# A nanobody against a helix-turn-helix protein

The nanobody covers a mostly helical surface of a helix-turn-helix domain-containing protein from Parvibaculaceae. Methionine and threonine side chains lie there alongside lysines, an arginine and a glutamate, and the nanobody meets them mainly with its CDR2 and CDR3 loops.

Target: MTKTLEAYRKKALRDPAVKAEYERLGPEFRIARAIIDARKTARLTQADLATRMGTTQSAIARMESGRQMPSTKTLMKVAEATGTELLVGFG

Starting nanobody: QVQLVESGGGLVQAGGSLRLSCAASGIILSRVSTAWYRQDPGKQRALVARIYADGATKYDDSVKGRFTISRDNAKNTVHLQMNSLKPEDTAVYYCNAFDLDEDEDYWGQGTQVTVSS

Predicted starting complex, target first:
């Protein structure tokens, strides 16, 4: 059957320069990915989460794209609204 | 300016009930997340119950089945019905509203609940 986007992404990340750039952008992307994962764990669409949190679908989309860095308060509220836990560490 | 004003606290015997109210001005409670928190001396405020803009609710495990949070959109108030009260429910209770778009928490001044054994 068809290839997956995961396969194409893994191949692109074998390039050391591409991987280094991906990791350099990491914090914003990691936060955005975490929000996406929390929302999907709760089985909510972007619109559903927006309604629950009293905001717009476009505001949720901006956080999930990494274009808007959410505050720690907002991240804690996303975790609560999705029934997930916000875990923070420094490596 | 946002104002949250709690009322309904007081002294009650164990097993009794109280209904806390939080009246809001300067903010529309149906558009934000609203909650009741409690604070024990020397401790951080702890979530008791939350009602989300979409009407979904969340409760701390210690109060499930005994407390009910509700919102009256016409009066712009939120309530906490506290049944089967226990001495360990004694605390100062605070109304909180969180506006995600403004990234702001708003707090009332608190109302004392005291449950005698």
């Amino acid at each position: 059957m068809t290839k997956t986007l995961e396969a194409y992404r893994k191949k692109a990340l074998r390039d050391p320069a591409v991987k280094a750039e991906y990791e350099r952008l990491g914090p914003e992307f990691r936060i955005a990915r975490a929000i996406i994962d929390a929302r999907k764990t709760a089985r909510l669409t972007q619109a559903d989460l927006a309604t629950r949190m009293g905001t717009t679908q476009s505001a949720i989309a901006r956080m999930e794209s990494g274009r808007q860095m959410p505050s720690t308060k907002t991240l804690m509220k996303v975790a609560e609204a999705t029934g997930t836990e916000l875990l923070v560490g420094f490596g | 300016q946002v104002q949250l004003v709690e009322s309904g606290g007081g002294l009650v015997q164990a097993g009794g009930s109280l209904r806390l109210s939080c009246a809001a001005s300067g903010i529309i409670l149906s558009r934000v997340s609203t909650a009741w928190y409690r604070q024990d001396p020397g401790k951080q405020r702890a979530l008791v119950a939350r009602i989300y803009a979409d009407g979904a609710t969340k409760y701390d495990d210690s109060v499930k089945g005994r407390f009910t949070i509700s919102r009256d959109n016409a009066k712009n108030t939120v309530h906490l019905q506290m049944n089967s009260l226990k001495p360990e429910d004694t605390a100062v209770y605070y109304c909180n509203a969180f506006d995600l778009d403004e990234d702001e928490d708003y707090w009332g001044q608190g109302t004392q609940v005291t449950v005698s054994s």

All structures and binding changes here are computed predictions, unconfirmed by measurement. Numbering runs sequentially along each chain rather than by an antibody scheme, and residues belong to the nanobody unless marked as the target's. Each round makes replacements in the parent sequence, the best design so far, and is compared with it. Only a variant that ranks higher is carried forward.

## Round 1

What does p.Ala53Tyr do in CDR2?

Result: It is predicted to be deleterious. Ala53 forms a backbone-to-backbone hydrogen bond with target Arg52. A bulky ring may disturb that close approach, though the variant cannot be placed reliably.

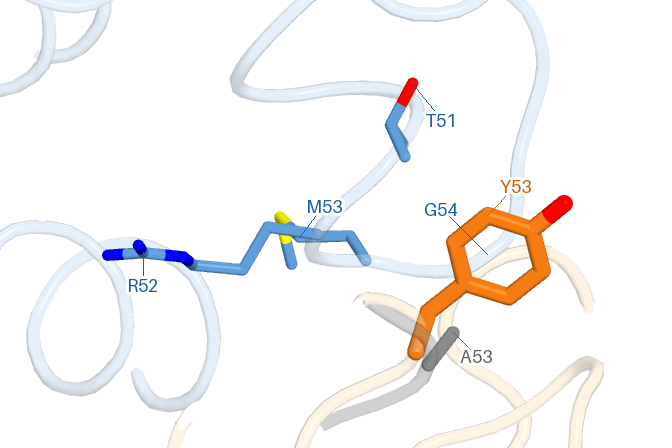
Overlay of p.Ala53Tyr on the parent pose, with the old side chain gray, the new one orange and target residues, including Arg52, blue. Each close-up shows one of several predicted models, with close polar atoms joined by dashes; the text follows the consensus of the predictions, so the two can differ.

## Round 2

How does p.Ala53Asp + p.Asp103Thr fare?

Result: It ranks lower. In CDR3, Asp103 hydrogen-bonds to target Ser71 and Thr74, which the shorter threonine may not reach. Position 53 also gains a charge, and either replacement could be responsible.

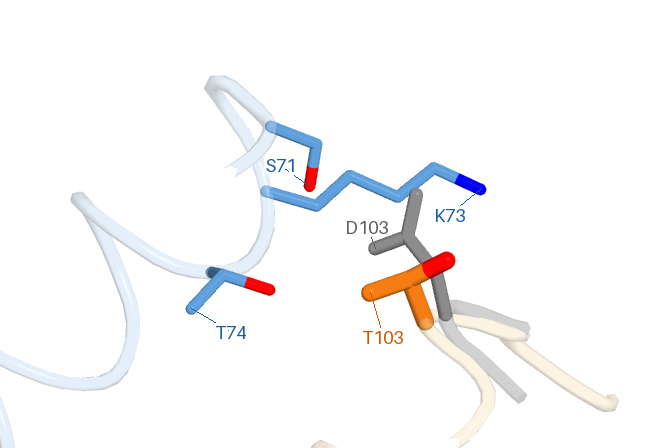
Overlay of p.Asp103Thr on the parent pose, near target Ser71, Lys73 and Thr74.

## Round 3

What follows from p.Tyr52Gln + p.Leu100Ile?

Result: The pair comes out behind in the prediction. Tyr52 rests against target Arg52, Glu80 and Ala81, hydrogen-bonding to the last two, while Leu100 lies against target Met53 and Thr55. Losing the ring or moving the aliphatic branch could loosen this fit, but the new contacts are uncertain.

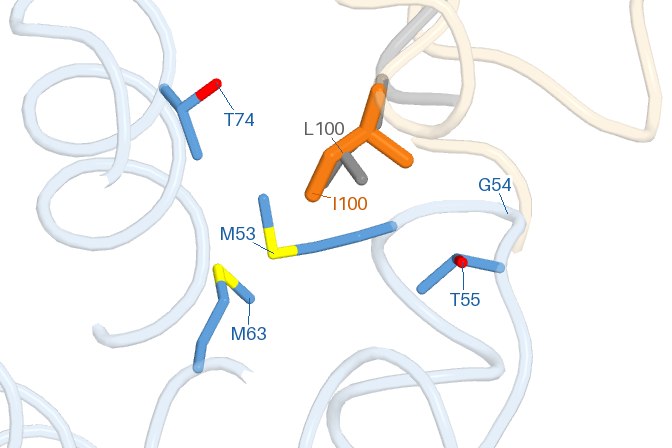
Replacement p.Leu100Ile beside target Met53, Thr55, Met63 and Thr74.

## Round 4

What happens with p.Asp105Asn?

Result: It is predicted to destabilize the complex. Asp105 in CDR3 forms salt bridges with target Lys73 and Lys77. Asparagine has a similar shape but no charge, so it probably gives up that attraction without adding anything in exchange.

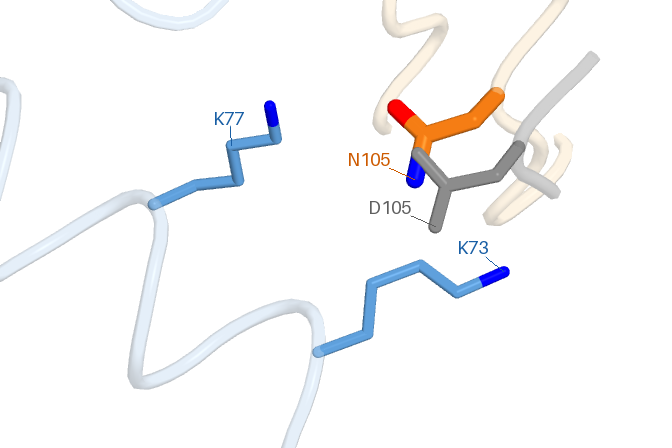
Replacement p.Asp105Asn beside target Lys73 and Lys77.

## Round 5

Where does p.Tyr52Asp + p.Ala53Val rank?

Result: It ranks lower. Aspartate would remove the ring's packing and put a negative charge near target Glu80, while branched valine may crowd the backbone bond to target Arg52. No dependable structure separates these possibilities.

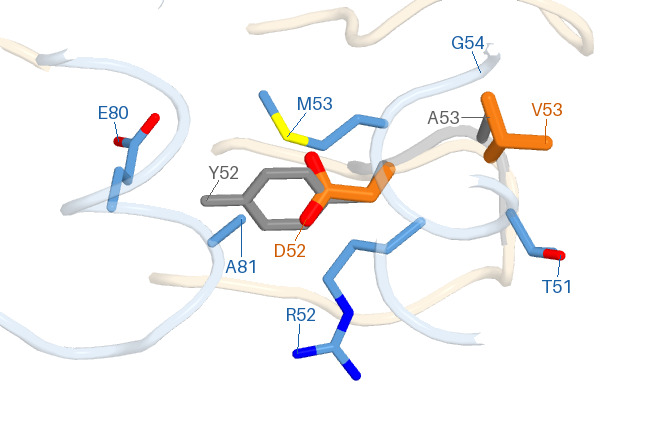
Overlay of p.Tyr52Asp + p.Ala53Val on the parent pose, near target Arg52, Glu80 and Ala81.

## Round 6

What does p.Leu100Phe do in CDR3?

Result: It is predicted to be strongly beneficial and enters the parent sequence. Phenylalanine keeps leucine's contacts with target Met53 and Thr55 and also reaches target Met63 and Thr74. Flexible methionine side chains fit well around aromatic rings, so the larger residue probably fills this nonpolar patch more completely.

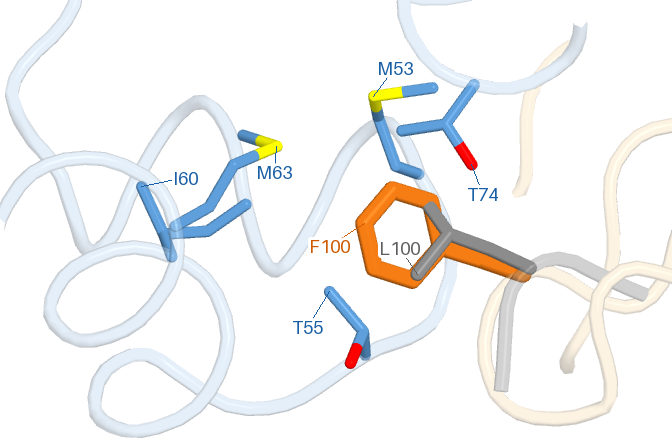
Replacement p.Leu100Phe among target Met53, Thr55, Ile60, Met63 and Thr74.

## Round 7

How does p.Arg50Thr + p.Tyr52Phe + p.Phe98Met compare?

Result: It comes out far behind in the prediction. Threonine cannot keep the salt bridge from Arg50 to target Glu80, and position 52 loses its hydroxyl. The Phe98 ring, which lies along target Lys73 and Lys77, also goes. The cost of each is unknown.

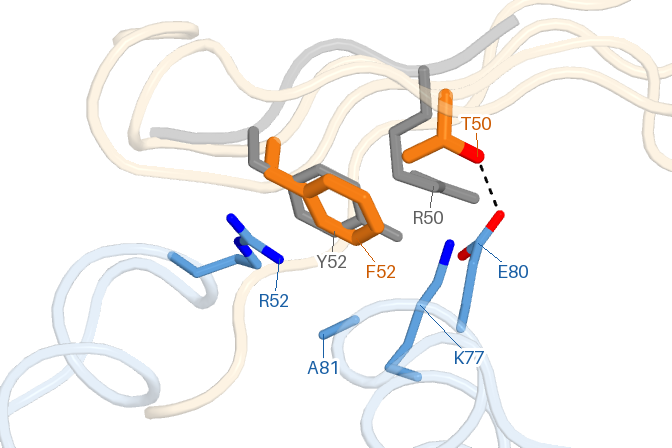
Replacements p.Arg50Thr + p.Tyr52Phe near target Arg52, Lys77, Glu80 and Ala81.

## Round 8

What is the effect of p.Arg31Ile + p.Asp105Pro?

Result: It ranks much lower. Arg31 in CDR1 only grazes target Gly54, whereas Asp105 pairs with target Lys73 and Lys77. Proline removes that charge and may distort CDR3, although a contribution from position 31 cannot be excluded.

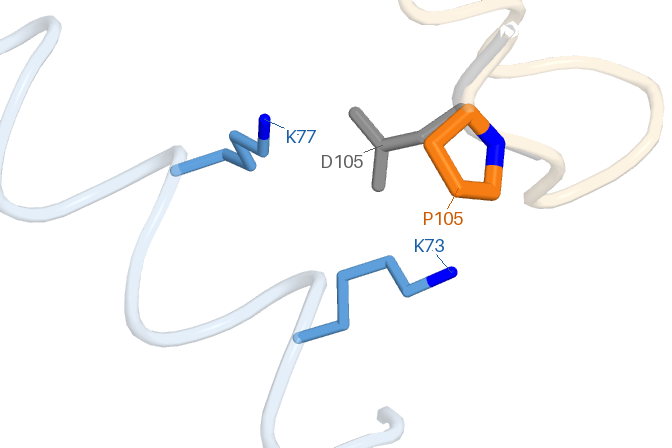
Overlay of p.Asp105Pro on the parent pose, near target Lys73 and Lys77.

## Round 9

What comes of p.Arg31Lys + p.Arg50Gly + p.Asn96Gly?

Result: It is predicted to be strongly deleterious. Of the original residues, only Arg50 has a substantial contact, with target Glu80; Asn96 has no consistent partner. Two new glycines might also make the bases of the loops too flexible.

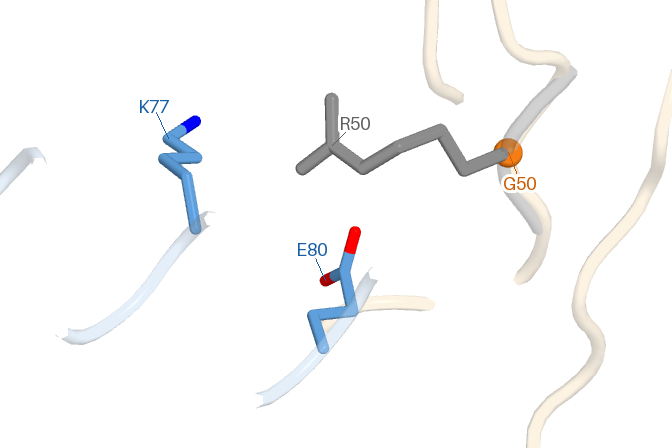
Overlay of p.Arg50Gly on the parent pose, near target Lys77 and Glu80.

## Round 10

How does p.Arg50Val + p.Asp101Glu + p.Asp103Glu fare?

Result: It is predicted to destabilize the complex greatly. Asp101 hydrogen-bonds to target Thr55, and Asp103 to target Ser71, Lys73 and Thr74. Both keep their charge but grow by one carbon, while valine removes the salt bridge to target Glu80. These contacts do not single out a cause.

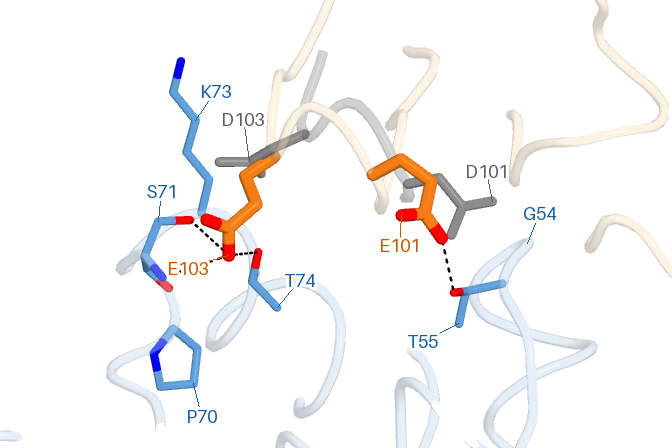
Replacements p.Asp101Glu + p.Asp103Glu near target Thr55, Ser71, Lys73 and Thr74.

## Round 11

Where does p.Arg31Tyr + p.Ala53Asp + p.Asp103Gln rank?

Result: It ranks far lower. Glutamine removes the charge facing target Ser71 and Thr74, aspartate may disturb the backbone bond to target Arg52, and tyrosine adds a ring near target Gly54. Where the new side chains settle is unresolved.

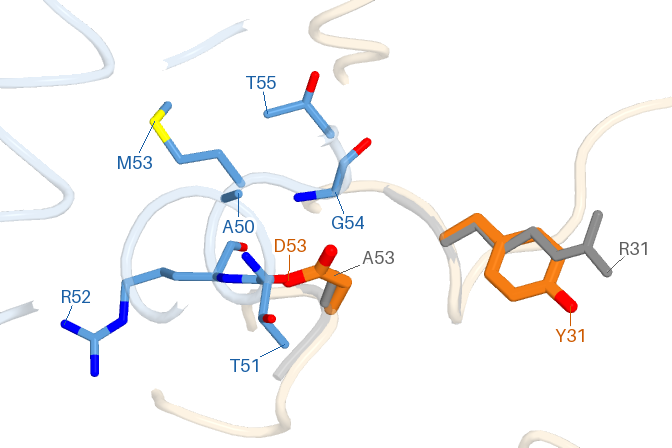
Overlay of p.Arg31Tyr + p.Ala53Asp on the parent pose, along target Ala50 to Thr55.

## Round 12

What happens with p.Ala53Ser + p.Asp103Glu?

Result: The pair falls far behind in the prediction. Both replacements are chemically mild and could in principle preserve the old hydrogen bonds, so contacts do not explain the size of the drop. Together with round 1, it hints that position 53 tolerates little change.

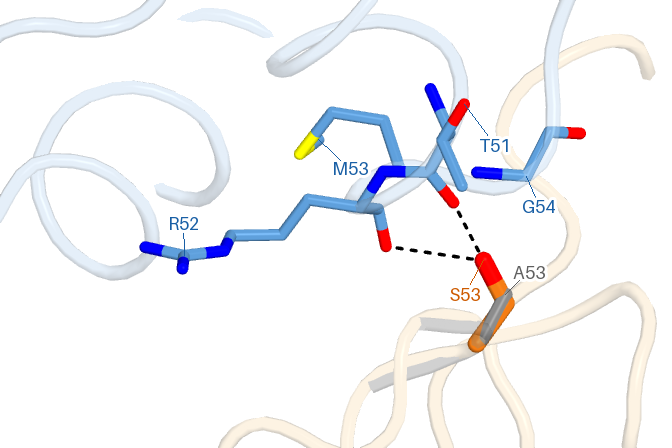
Replacement p.Ala53Ser beside target Thr51 to Gly54.

## Round 13

What does p.Phe100Tyr + p.Asp101Ser do?

Result: It is predicted to be highly deleterious. Tyrosine would bring a polar hydroxyl toward target Met53 and Met63, where burial may be costly. Serine may also be too short to keep the hydrogen bond to target Thr55.

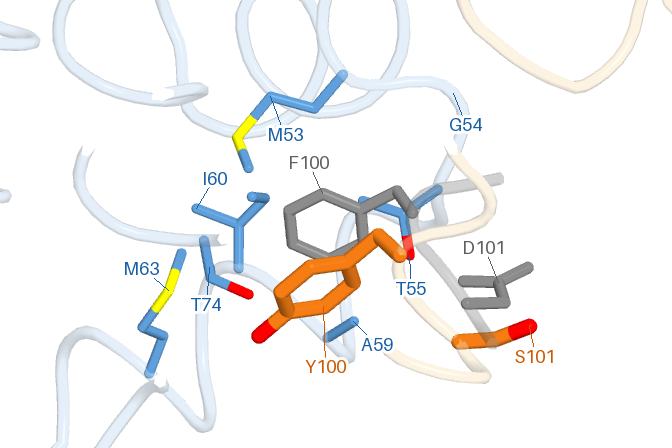
Replacements p.Phe100Tyr + p.Asp101Ser near target Met53, Thr55, Ile60 and Met63.

## Round 14

How does p.Tyr52Trp + p.Lys58Ile + p.Asp103Glu compare?

Result: It ranks higher, and all three replacements enter the parent sequence. Trp52 gives up tyrosine's hydrogen bonds but keeps its packing partners and adds target Met53 and Lys77. Ile58 touches target Glu80 as lysine did, and Glu103 retains aspartate's hydrogen bonds. Elsewhere, Asp105 loses its salt bridge to target Lys77.

The broader ring plausibly drives the gain, though no variant isolates it. Since Glu103 is accepted here, its companions may explain the losses in rounds 10 and 12.

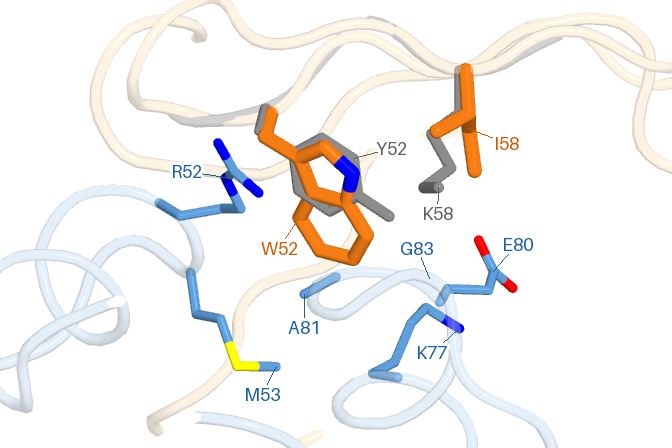
Replacements p.Tyr52Trp + p.Lys58Ile near target Arg52, Met53, Lys77, Glu80 and Ala81.

## Round 15

What follows from p.Arg50Ser + p.Asp105Met?

Result: The pair is predicted to stabilize the complex and is carried forward. Ser50 makes no lasting target contact, so the salt bridge to target Glu80 disappears, but so does a positive charge close to target Lys77. Met105 trades a salt bridge with target Lys73 for packing against target Lys73 and Lys77, whose long hydrocarbon stems can suit a nonpolar neighbor.

Framework Leu47 now meets target Glu80, Phe98 reaches target Thr74, and Phe100 reaches target Ile60. A closer overall fit may outweigh the lost ion pairs, but neither replacement can be credited alone.

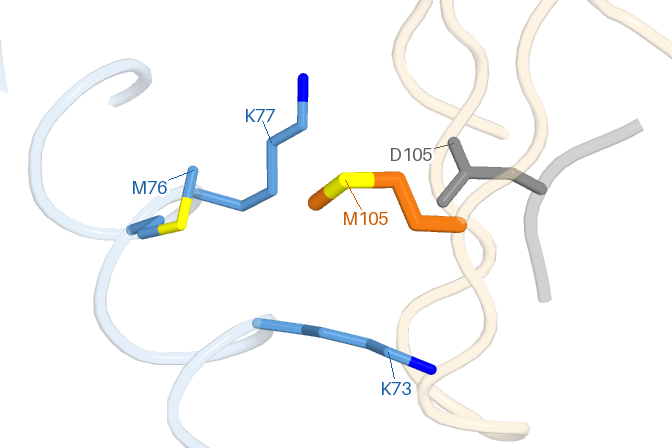
Replacement p.Asp105Met beside target Lys73, Met76 and Lys77.

## Round 16

What is the effect of p.Ile58Ser + p.Phe98Leu + p.Asp101Tyr?

Result: It ranks much lower. Ile58 sits against target Glu80 and Ala81, and Phe98 against target Lys73, Thr74 and Lys77. Smaller residues probably cover less of these surfaces, and tyrosine may not reproduce the hydrogen bond from Asp101 to target Thr55.

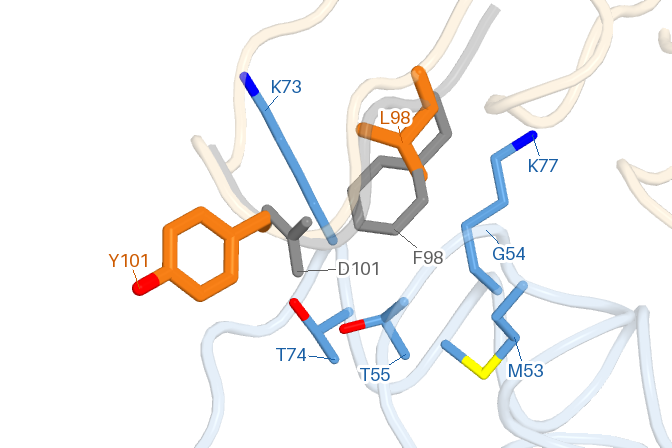
Replacements p.Phe98Leu + p.Asp101Tyr near target Thr55, Lys73, Thr74 and Lys77.

## The best design and what the target favors

The best design comes from round 15 and carries p.Arg50Ser + p.Tyr52Trp + p.Lys58Ile + p.Leu100Phe + p.Asp103Glu + p.Asp105Met. It ranks far higher than the start, and its interface is predicted with moderate confidence.

Final nanobody: QVQLVESGGGLVQAGGSLRLSCAASGIILSRVSTAWYRQDPGKQRALVASIWADGATIYDDSVKGRFTISRDNAKNTVHLQMNSLKPEDTAVYYCNAFDFDEEEMYWGQGTQVTVSS

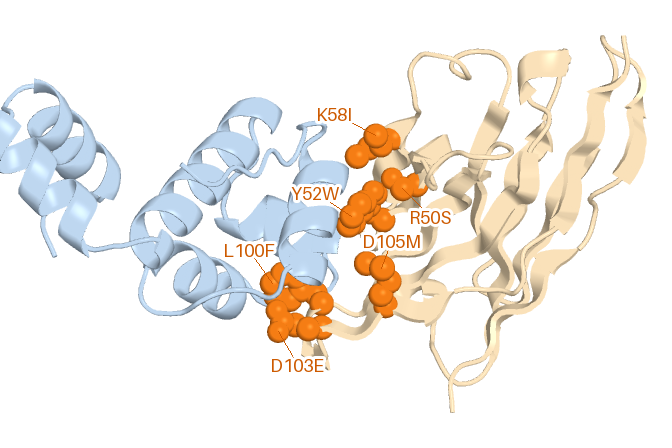
The final complex, with the target pale blue, the nanobody pale orange and side chains that differ from the start as orange spheres.

The predictions favor an aromatic core. The clearest case is Phe100 against target Met53, Ile60 and Met63, the only gain traced to a single replacement. Trp52 spans target Arg52, Met53, Lys77, Glu80 and Ala81, supported by Ile58, while Phe98 and Met105 cover target Lys73 and Lys77. Methionine at 105 is favored in combination with serine at 50.

Around this core, the favored design keeps a small Ala53 and an acidic Asp54 at target Arg52. Further acids provide polar contacts: Asp101 with target Thr55, Glu103 with target Ser71 and Thr74, and Glu104 with target Lys73.

The predictions disfavor tyrosine at 53 and simply neutralizing Asp105 to asparagine. With less certainty, because the replacements come in groups, they also argue against other enlargements of Ala53, removing the rings at 52 or 98, adding a hydroxyl to Phe100, replacing Asp101, and placing glycine at 50 and 96 or proline at 105.